Target, a DUF7448 domain-containing protein from Lactobacillales: MKRINELSNNSLVLVDGTTINFECTDADCCASADGTWESATADGLITDVQLVDVKEDEEAWGGTQMIAKLVVMHDQNPIAQARLRADNGNGDYYFSVLSVFVNGEEVGKILESYYD

Starting design, a 72-residue minibinder: NLAAIRAIHKNLIALLKANPEKEKKYKPKYVDPIFKLYKEIMEAEKKGKKGDEKLEKEFIKLAKEFLKALAQ

A model of the two together, with the target as the first chain:
């Protein structure tokens, strides 16, 4: 049973000490990826996690940015959310990968962008 | 002049797509530095800030050097 304690240093920290954060794990040159926790409800009981609002935006300089929201739920109520992004830089030659880290260990890729 | 910088960037992309072996050869010396400068210039323009003539001059300088290297 997982409950939210706080946001600290761009990590979601659970009552049992578990930390959840995002880091760019692969990128070429001018591409970047990041994730930012925007809000969290202390003592919120986690029942589900959803990746929503996945969309692709064109960059003004000719590349592509993938954007998504990670929403942590208690039943139907959002209790935390993070903004996620990954871009492929400019010029159709670059890429980036955003991964989820739990207790400092990469557990998987969550968002990526490739040149098209 | 931002219009000239956008035109150079577009032409460089077309040249690189047509010459993948030269893209690989010149990536660390020319391609990546040029596109980093372009990104900085366009991000400043997007925020409504004054153009940085130093960045624009360096972009044009490197682009000219790269085009000269491609002609050899």
């Amino acid at each position: 049973m997982k409950r939210i304690n706080e946001l600290s240093n761009n990590s979601l920290v659970l009552v049992d000490g578990t930390t959840i954060n995002f880091e760019c794990t692969d990128a070429d040159c001018c591409a970047s990826a990041d994730g930012t926790w925007e809000s969290a409800t202390a003592d919120g009981l986690i029942t589900d996690v959803q990746l929503v609002d996945v969309k692709e935006d064109e960059e003004a300089w000719g590349g592509t940015q993938m954007i998504a929201k990670l929403v942590v739920m208690h039943d139907q109520n959002p209790i935390a959310q993070a903004r996620l992004r990954a871009d492929n830089g400019n010029g159709d030659y670059y890429f980036s990968v955003l991964s989820v880290f739990v207790n400092g260990e990469e557990v998987g890729k969550i968002l990526e962008s490739y040149y098209d | 002049n931002l219009a000239a910088i956008r035109a150079i960037h577009k032409n460089l992309i077309a040249l690189l797509k047509a010459n993948p072996e030269k893209e690989k050869k010149y990536k660390p010396k020319y391609v990546d530095p040029i596109f980093k400068l372009y990104k900085e210039i366009m991000e400043a323009e997007k925020k409504g800030k004054k153009g940085d003539e130093k960045l624009e001059k360096e972009f044009i300088k490197l682009a000219k050097e790269f085009l000269k290297a491609l002609a050899q």

The site lay in target loops comprising D28–C30, A60–W61 and G89–Y94. In the starting binder, I13, L16 and K17 of helix 1 and E23 of helix 2 surrounded target Y93, and K27 formed a salt bridge with target D28. Helix 3 ran past target C29, C30, N90 and Y94 to W61. All structures and outcomes here were computed, and none was verified by experiment.

Target residues are labelled as such, and all others belong to the binder. The starting design served as the first lead.

## Variant 1: F35→V + E43→Q

The F35→V + E43→Q variant was predicted to bind less strongly than the starting design, and it had no reliable pose. In helix 3, F35 had rested against target N90, Y93 and Y94, and E43 against target W61. Valine probably filled too little of the ring's space, although Q43 may have contributed.

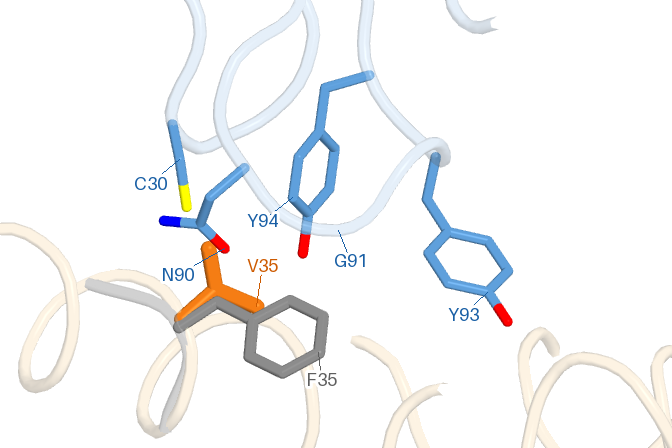
F35→V laid onto the earlier design's pose near target N90, Y93 and Y94, with the old side chain gray, the new one orange and target residues blue. Dashes in these pictures mark polar contacts in a single prediction; the description keeps to bonds found in a majority of the models.

## Variant 2: L16→A + K39→M

With L16→A + K39→M, the binder was expected to bind more tightly, and it became the current lead. M39 exchanged lysine's hydrogen bond to the target C30 backbone for packing against that residue, while staying on target W61. An uncharged, flexible chain plausibly suited these nonpolar neighbours. A16 only grazed target Y93, and I13 and K17 lost their backbone hydrogen bonds to it, but V31 now reached that tyrosine.

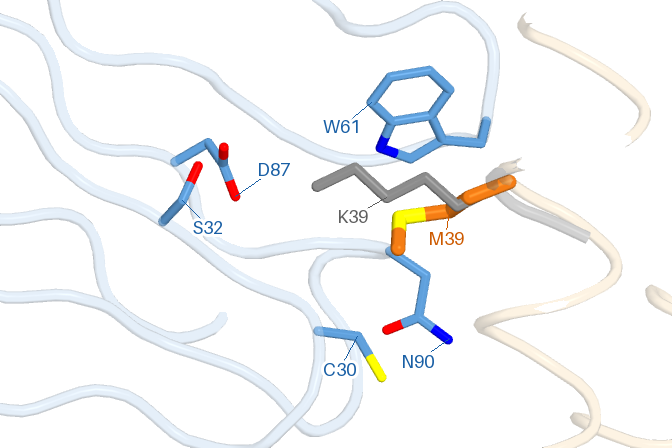
K39→M beside target C30, W61 and N90.

## Variant 3: V31→R + E43→R

With V31→R + E43→R, the modelled grip on the target was far worse, and the binder could not be placed with confidence. V31 had lain against target Y93 and E43 against target W61. Long, positively charged side chains may have fitted poorly at one or both helix 3 positions.

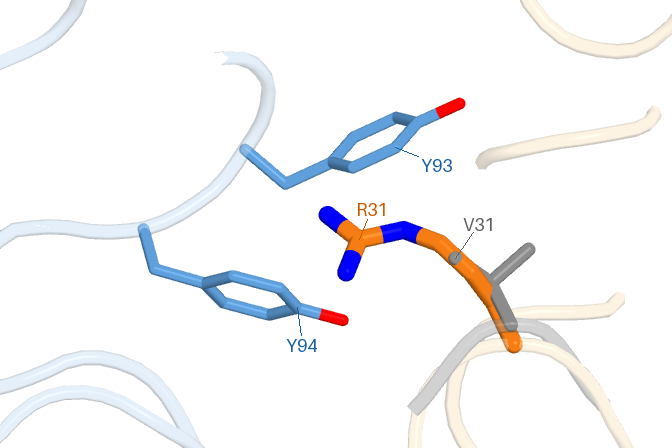
V31→R laid onto the earlier design's pose near target Y93 and Y94.

## Variant 4: I13→L + M39→F

The edits I13→L + M39→F weakened predicted binding and left the pose uncertain. I13 had made only glancing contact with the target, whereas M39 had nestled against target C30 and W61. A rigid ring in place of methionine was the likelier cause, though it was not tested alone.

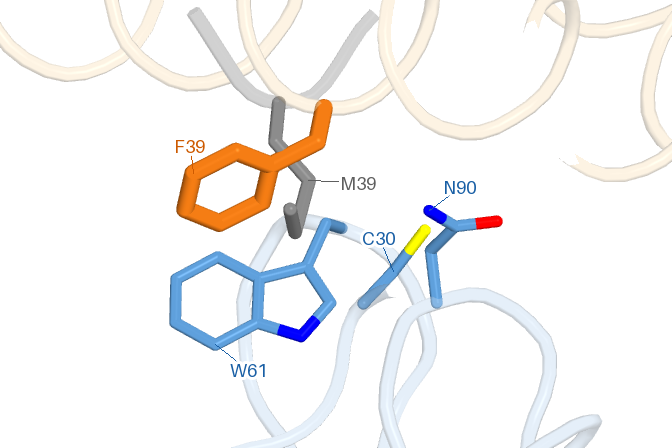
M39→F beside target C30, W61 and N90.

## Variant 5: H9→N + E23→D

The affinity of H9→N + E23→D was estimated to exceed that of the current lead, which it replaced. In helix 1, H9 had scarcely reached target N90, but N9 hydrogen-bonded to it, as suits two amide side chains. The shorter D23 retained glutamate's hydrogen bond and packing with target Y93. I13 and Y38 also gained contact with target N90, and M39 with target G89, suggesting a closer fit around this loop.

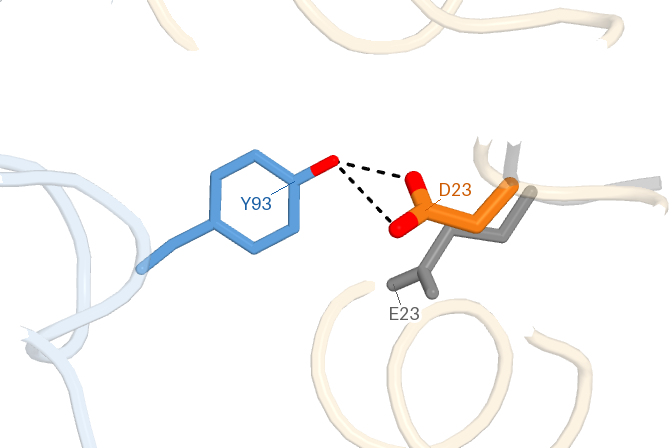
E23→D beside target Y93.

## Variant 6: R6→T + F35→Y

Against the current lead, R6→T + F35→Y likely lost on predicted binding. Neither residue at position 6 touched the target consistently. Y35 kept target N90 and Y94 but traded target Y93 for C30, and M39 lost target W61, G89 and N90. The added hydroxyl may have shifted helix 3, at a cost that new backbone hydrogen bonds from K17 and Y38 did not offset.

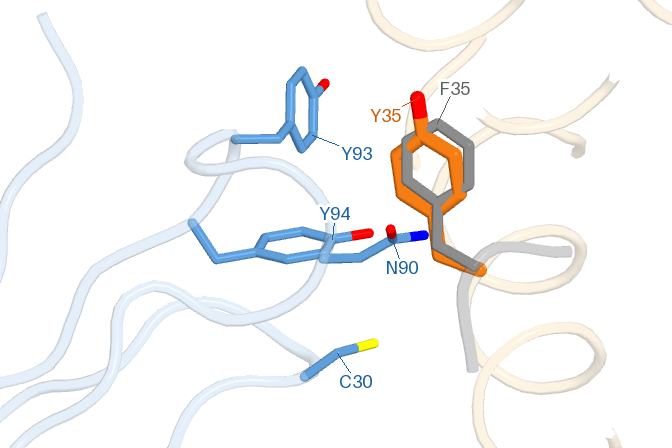
F35→Y among target C30, N90, Y93 and Y94.

## Variant 7: A16→W + F35→R

The A16→W + F35→R variant appeared in the predictions to bind far less strongly than the current lead, with no dependable pose. Arginine put a charge where phenylalanine had met target Y93 and Y94. Tryptophan added considerable bulk where alanine had just brushed target Y93. Either could have disrupted the fit.

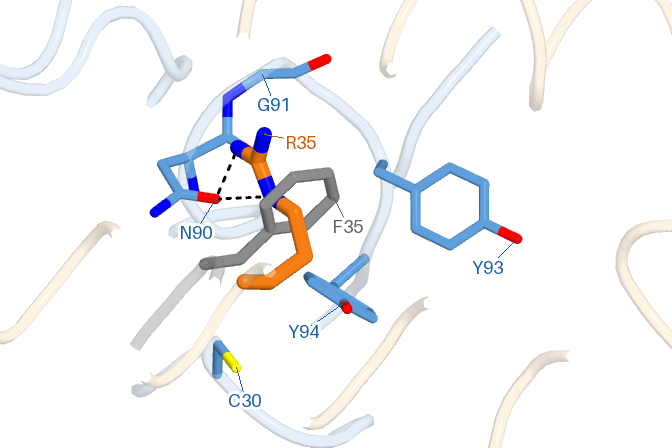
F35→R near target N90, Y93 and Y94.

## Variant 8: K27→M + F35→M

With K27→M + F35→M, the binder was expected to bind far less tightly, and its placement was unresolved. M27 could not reproduce lysine's salt bridge to target D28. M35 remained hydrophobic but lacked the flat ring that had faced target Y93 and Y94.

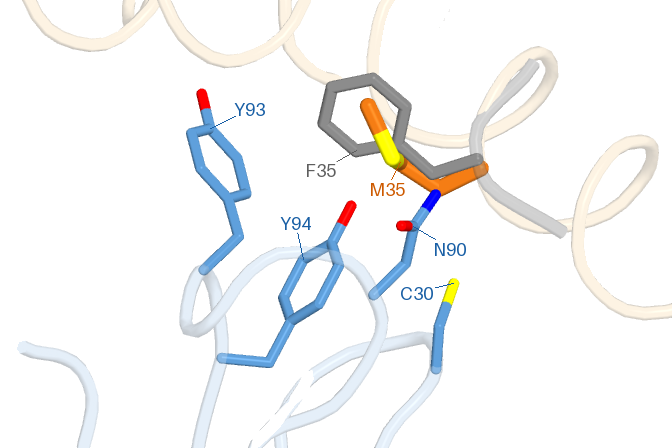
F35→M near target N90, Y93 and Y94.

## Variant 9: R6→Y + D32→I

With R6→Y + D32→I, the predicted hold on the target was much poorer, and no trustworthy pose emerged. R6 had made no stable contact. D32 had touched target C29 and hydrogen-bonded to target Y94, despite lying near the like charge of target D28. Isoleucine removed both the repulsion and the hydrogen bond, so the bond may have mattered more.

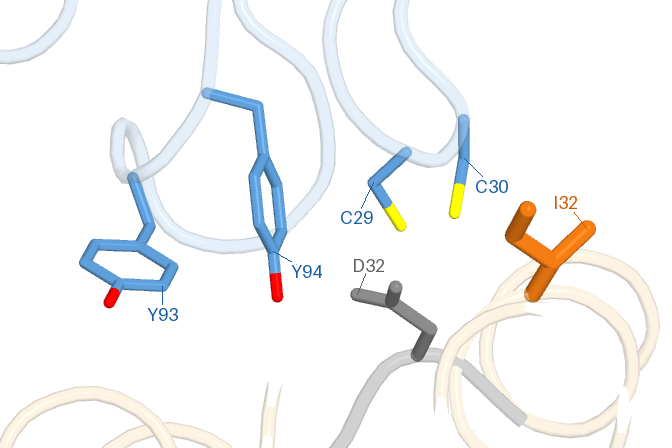
D32→I near target C29, C30 and Y94.

## Variant 10: A16→L + F35→W

The edits A16→L + F35→W greatly weakened computed binding and gave no settled pose. Leucine restored the starting bulk beside target Y93. Tryptophan kept position 35 aromatic but may have been too large for the space between target N90, Y93 and Y94.

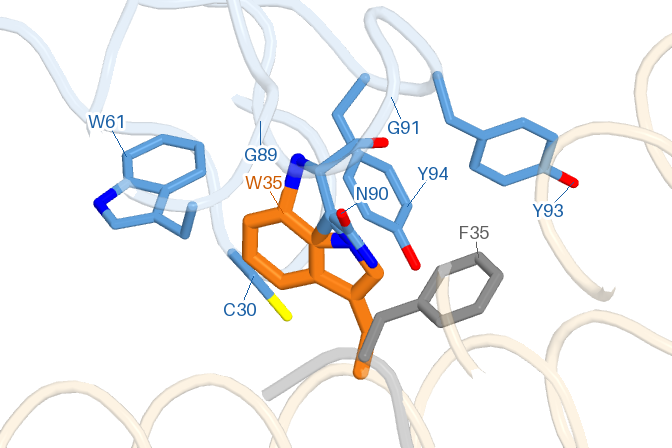
F35→W near target N90, Y93 and Y94.

## Variant 11: I13→M + Y38→F

The affinity of I13→M + Y38→F was estimated to be far below that of the current lead. Position 13 moved from target N90 to Y93, while F38, lacking the hydroxyl, kept target W61 but lost N90. The N9 hydrogen bond to target N90 also disappeared, as did F35 packing on target Y93. Loosening around this asparagine probably outweighed new K17 contacts with target D92.

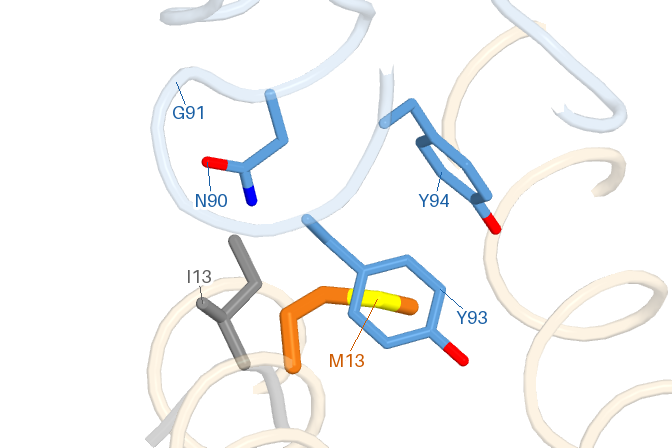
I13→M near target N90, G91 and Y93.

## Variant 12: Y26→I + M39→K

Against the current lead, Y26→I + M39→K likely lost in modelled binding. Position 26 in helix 2 had no lasting target contact before or after. K39 regained its hydrogen bond to the target C30 backbone and stayed on target W61, but gave up methionine's packing on target C30, G89 and N90. Consistent with variant 2, broad packing seemed more valuable here than that bond.

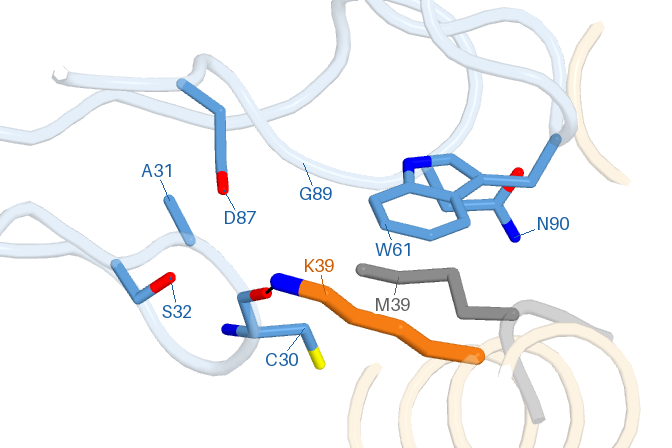
M39→K among target C30, W61, G89 and N90.

## Variant 13: I13→L + D52→K

The I13→L + D52→K variant was predicted to bind more strongly and became the current lead. Whereas I13 had packed on target N90, L13 also covered target G91 and Y93, perhaps because leucine branches farther from the backbone. D32 gained packing on target Y94. K52 in helix 4 made no steady contact, so any contribution was presumably indirect. The result also pointed to M39→F as the liability in variant 4.

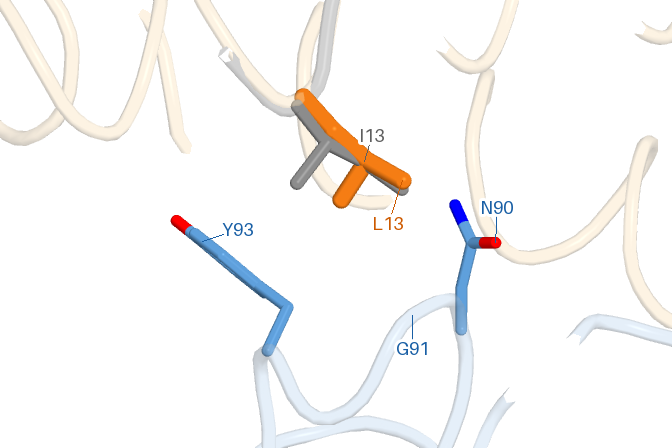
I13→L beside target N90, G91 and Y93.

## Variant 14: A18→S + V31→I

With A18→S + V31→I, the binder was expected to bind more tightly, and both edits were carried forward in the current lead. I31 lay against target Y93 as valine had, and A16 now packed there too. The extra carbon at position 31 may have enclosed the ring more snugly. Position 18 had no persistent target contact as either residue.

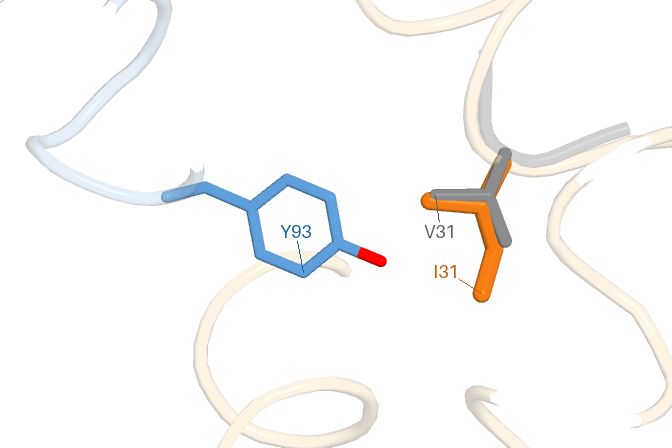
V31→I beside target Y93.

## Variant 15: K36→F + M39→L

With K36→F + M39→L, the computed grip on the target was far worse. F36 touched target C30 as lysine had. L39 retained target C30, W61 and N90 but not G89, and both M42 and K46 lost target A60. Branched leucine may have seated helix 3 less well, but these modest changes did not fully explain so large a drop.

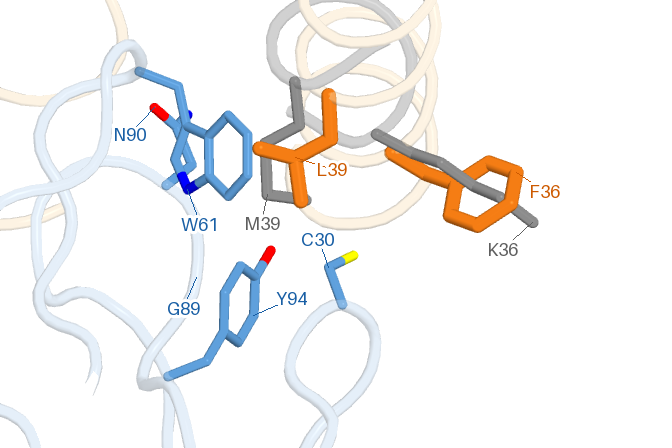
K36→F + M39→L near target C30, W61, G89 and N90.

## Variant 16: F35→M + M42→F

The edits F35→M + M42→F sharply weakened predicted binding. M35 lost target Y93, while F42 kept methionine's contacts with target A60 and W61. L13 left target N90, and M39 left target C30 and G89. R6 and Y38 gained hydrogen bonds to the target backbone, which apparently could not compensate for the disturbed central packing.

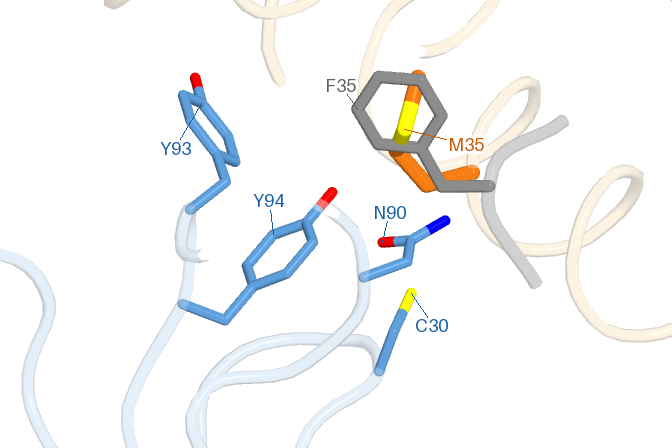
F35→M among target C30, N90, Y93 and Y94.

## Variant 17: E43→G + K46→P

The affinity of E43→G + K46→P was estimated to be much lower than that of the current lead. G43 retained little of glutamate's contact with target W61, and both position 46 and M42 lost target A60. Glycine and proline tend to destabilize helices, so this end of helix 3 may also have frayed.

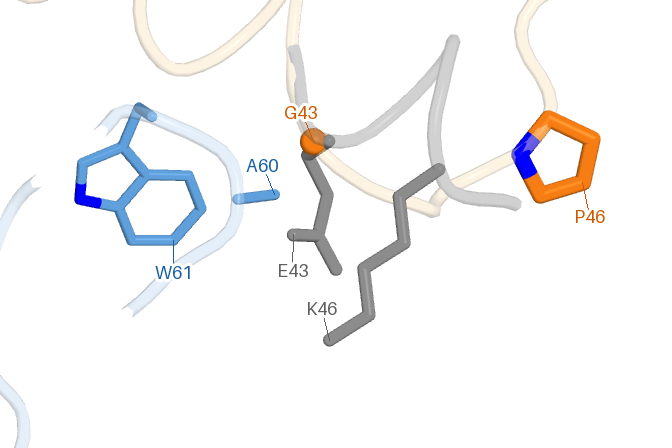
E43→G + K46→P near target A60 and W61.

## Variant 18: A16→G + M39→Y

Against the current lead, A16→G + M39→Y likely lost by a wide margin in predicted binding, and its pose was unreliable. Glycine removed the methyl group that had touched target Y93. Tyrosine, like phenylalanine earlier, introduced a rigid ring where methionine had fitted among target C30, W61, G89 and N90.

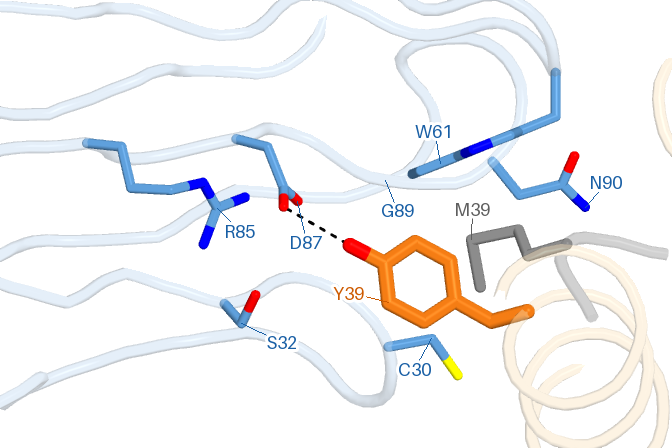
M39→Y near target C30, W61, G89 and N90.

## Variant 19: A16→N + M39→R

The A16→N + M39→R variant seemed from the predictions to bind far less strongly than the current lead. N16 still touched target Y93, though with a polar group. R39 stayed on target W61, hydrogen-bonded to the target C30 backbone and formed a salt bridge with target D87. However, it approached the like charge of target R85 and lost packing on target C30, G89 and N90, probably an unfavorable exchange.

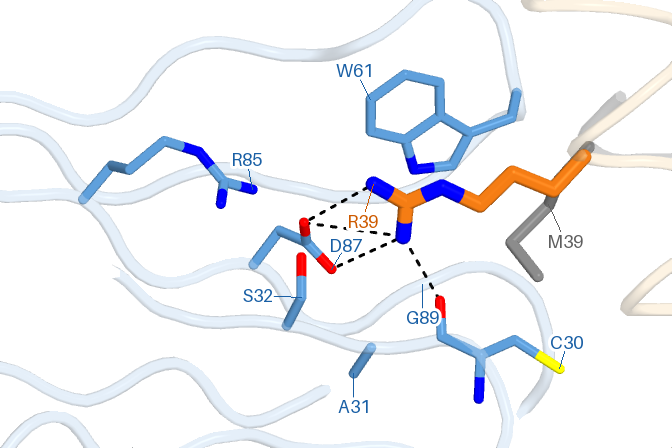
M39→R among target C30, W61, R85 and D87.

## Overall result

Variant 14 was the best design, with a confidently modelled interface and far stronger predicted binding than the start. It carried H9→N + I13→L + L16→A + A18→S + E23→D + V31→I + K39→M + D52→K.

Final sequence: NLAAIRAINKNLLALAKSNPEKDKKYKPKYIDPIFKLYMEIMEAEKKGKKGKEKLEKEFIKLAKEFLKALAQ

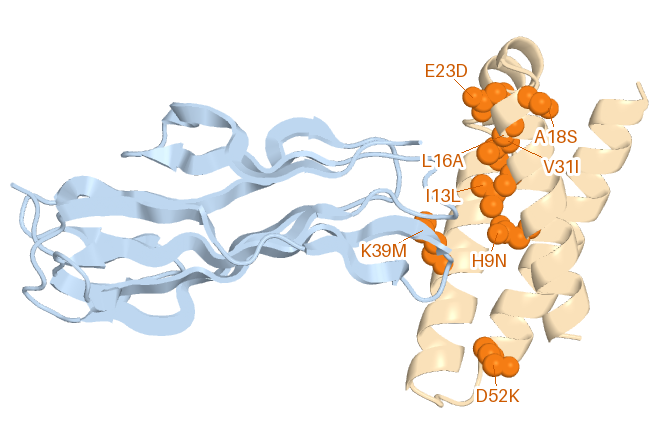
The final complex, with the target pale blue, the binder pale orange and side chains that differ from the start as orange spheres.

Because edits came in pairs, preferences at single positions remained inferences. The predictions favored F35 against target N90, Y93 and Y94, and a flexible, unbranched, nonpolar M39 among target C30, W61, G89 and N90. Around target Y93, they favored aliphatic L13 and I31, a small A16 and a hydrogen-bonding D23. Polar support came from N9 to target N90, K17 to the target G91 backbone, K27 to target D28 and D32 to target Y94. Y38 spanned target N90 and W61, while M42, E43 and K46 covered the target A60–W61 loop.

The predictions argued against replacing F35, even with another aromatic residue, and against rings, branching or positive charge at position 39. Variants that changed A16, put arginine at position 31, removed the polar groups of K27, D32 or Y38, or placed glycine and proline in helix 3 also fared worse. Overall, the predictions favored close packing around target N90, Y93 and W61 over new polar contacts gained at its expense.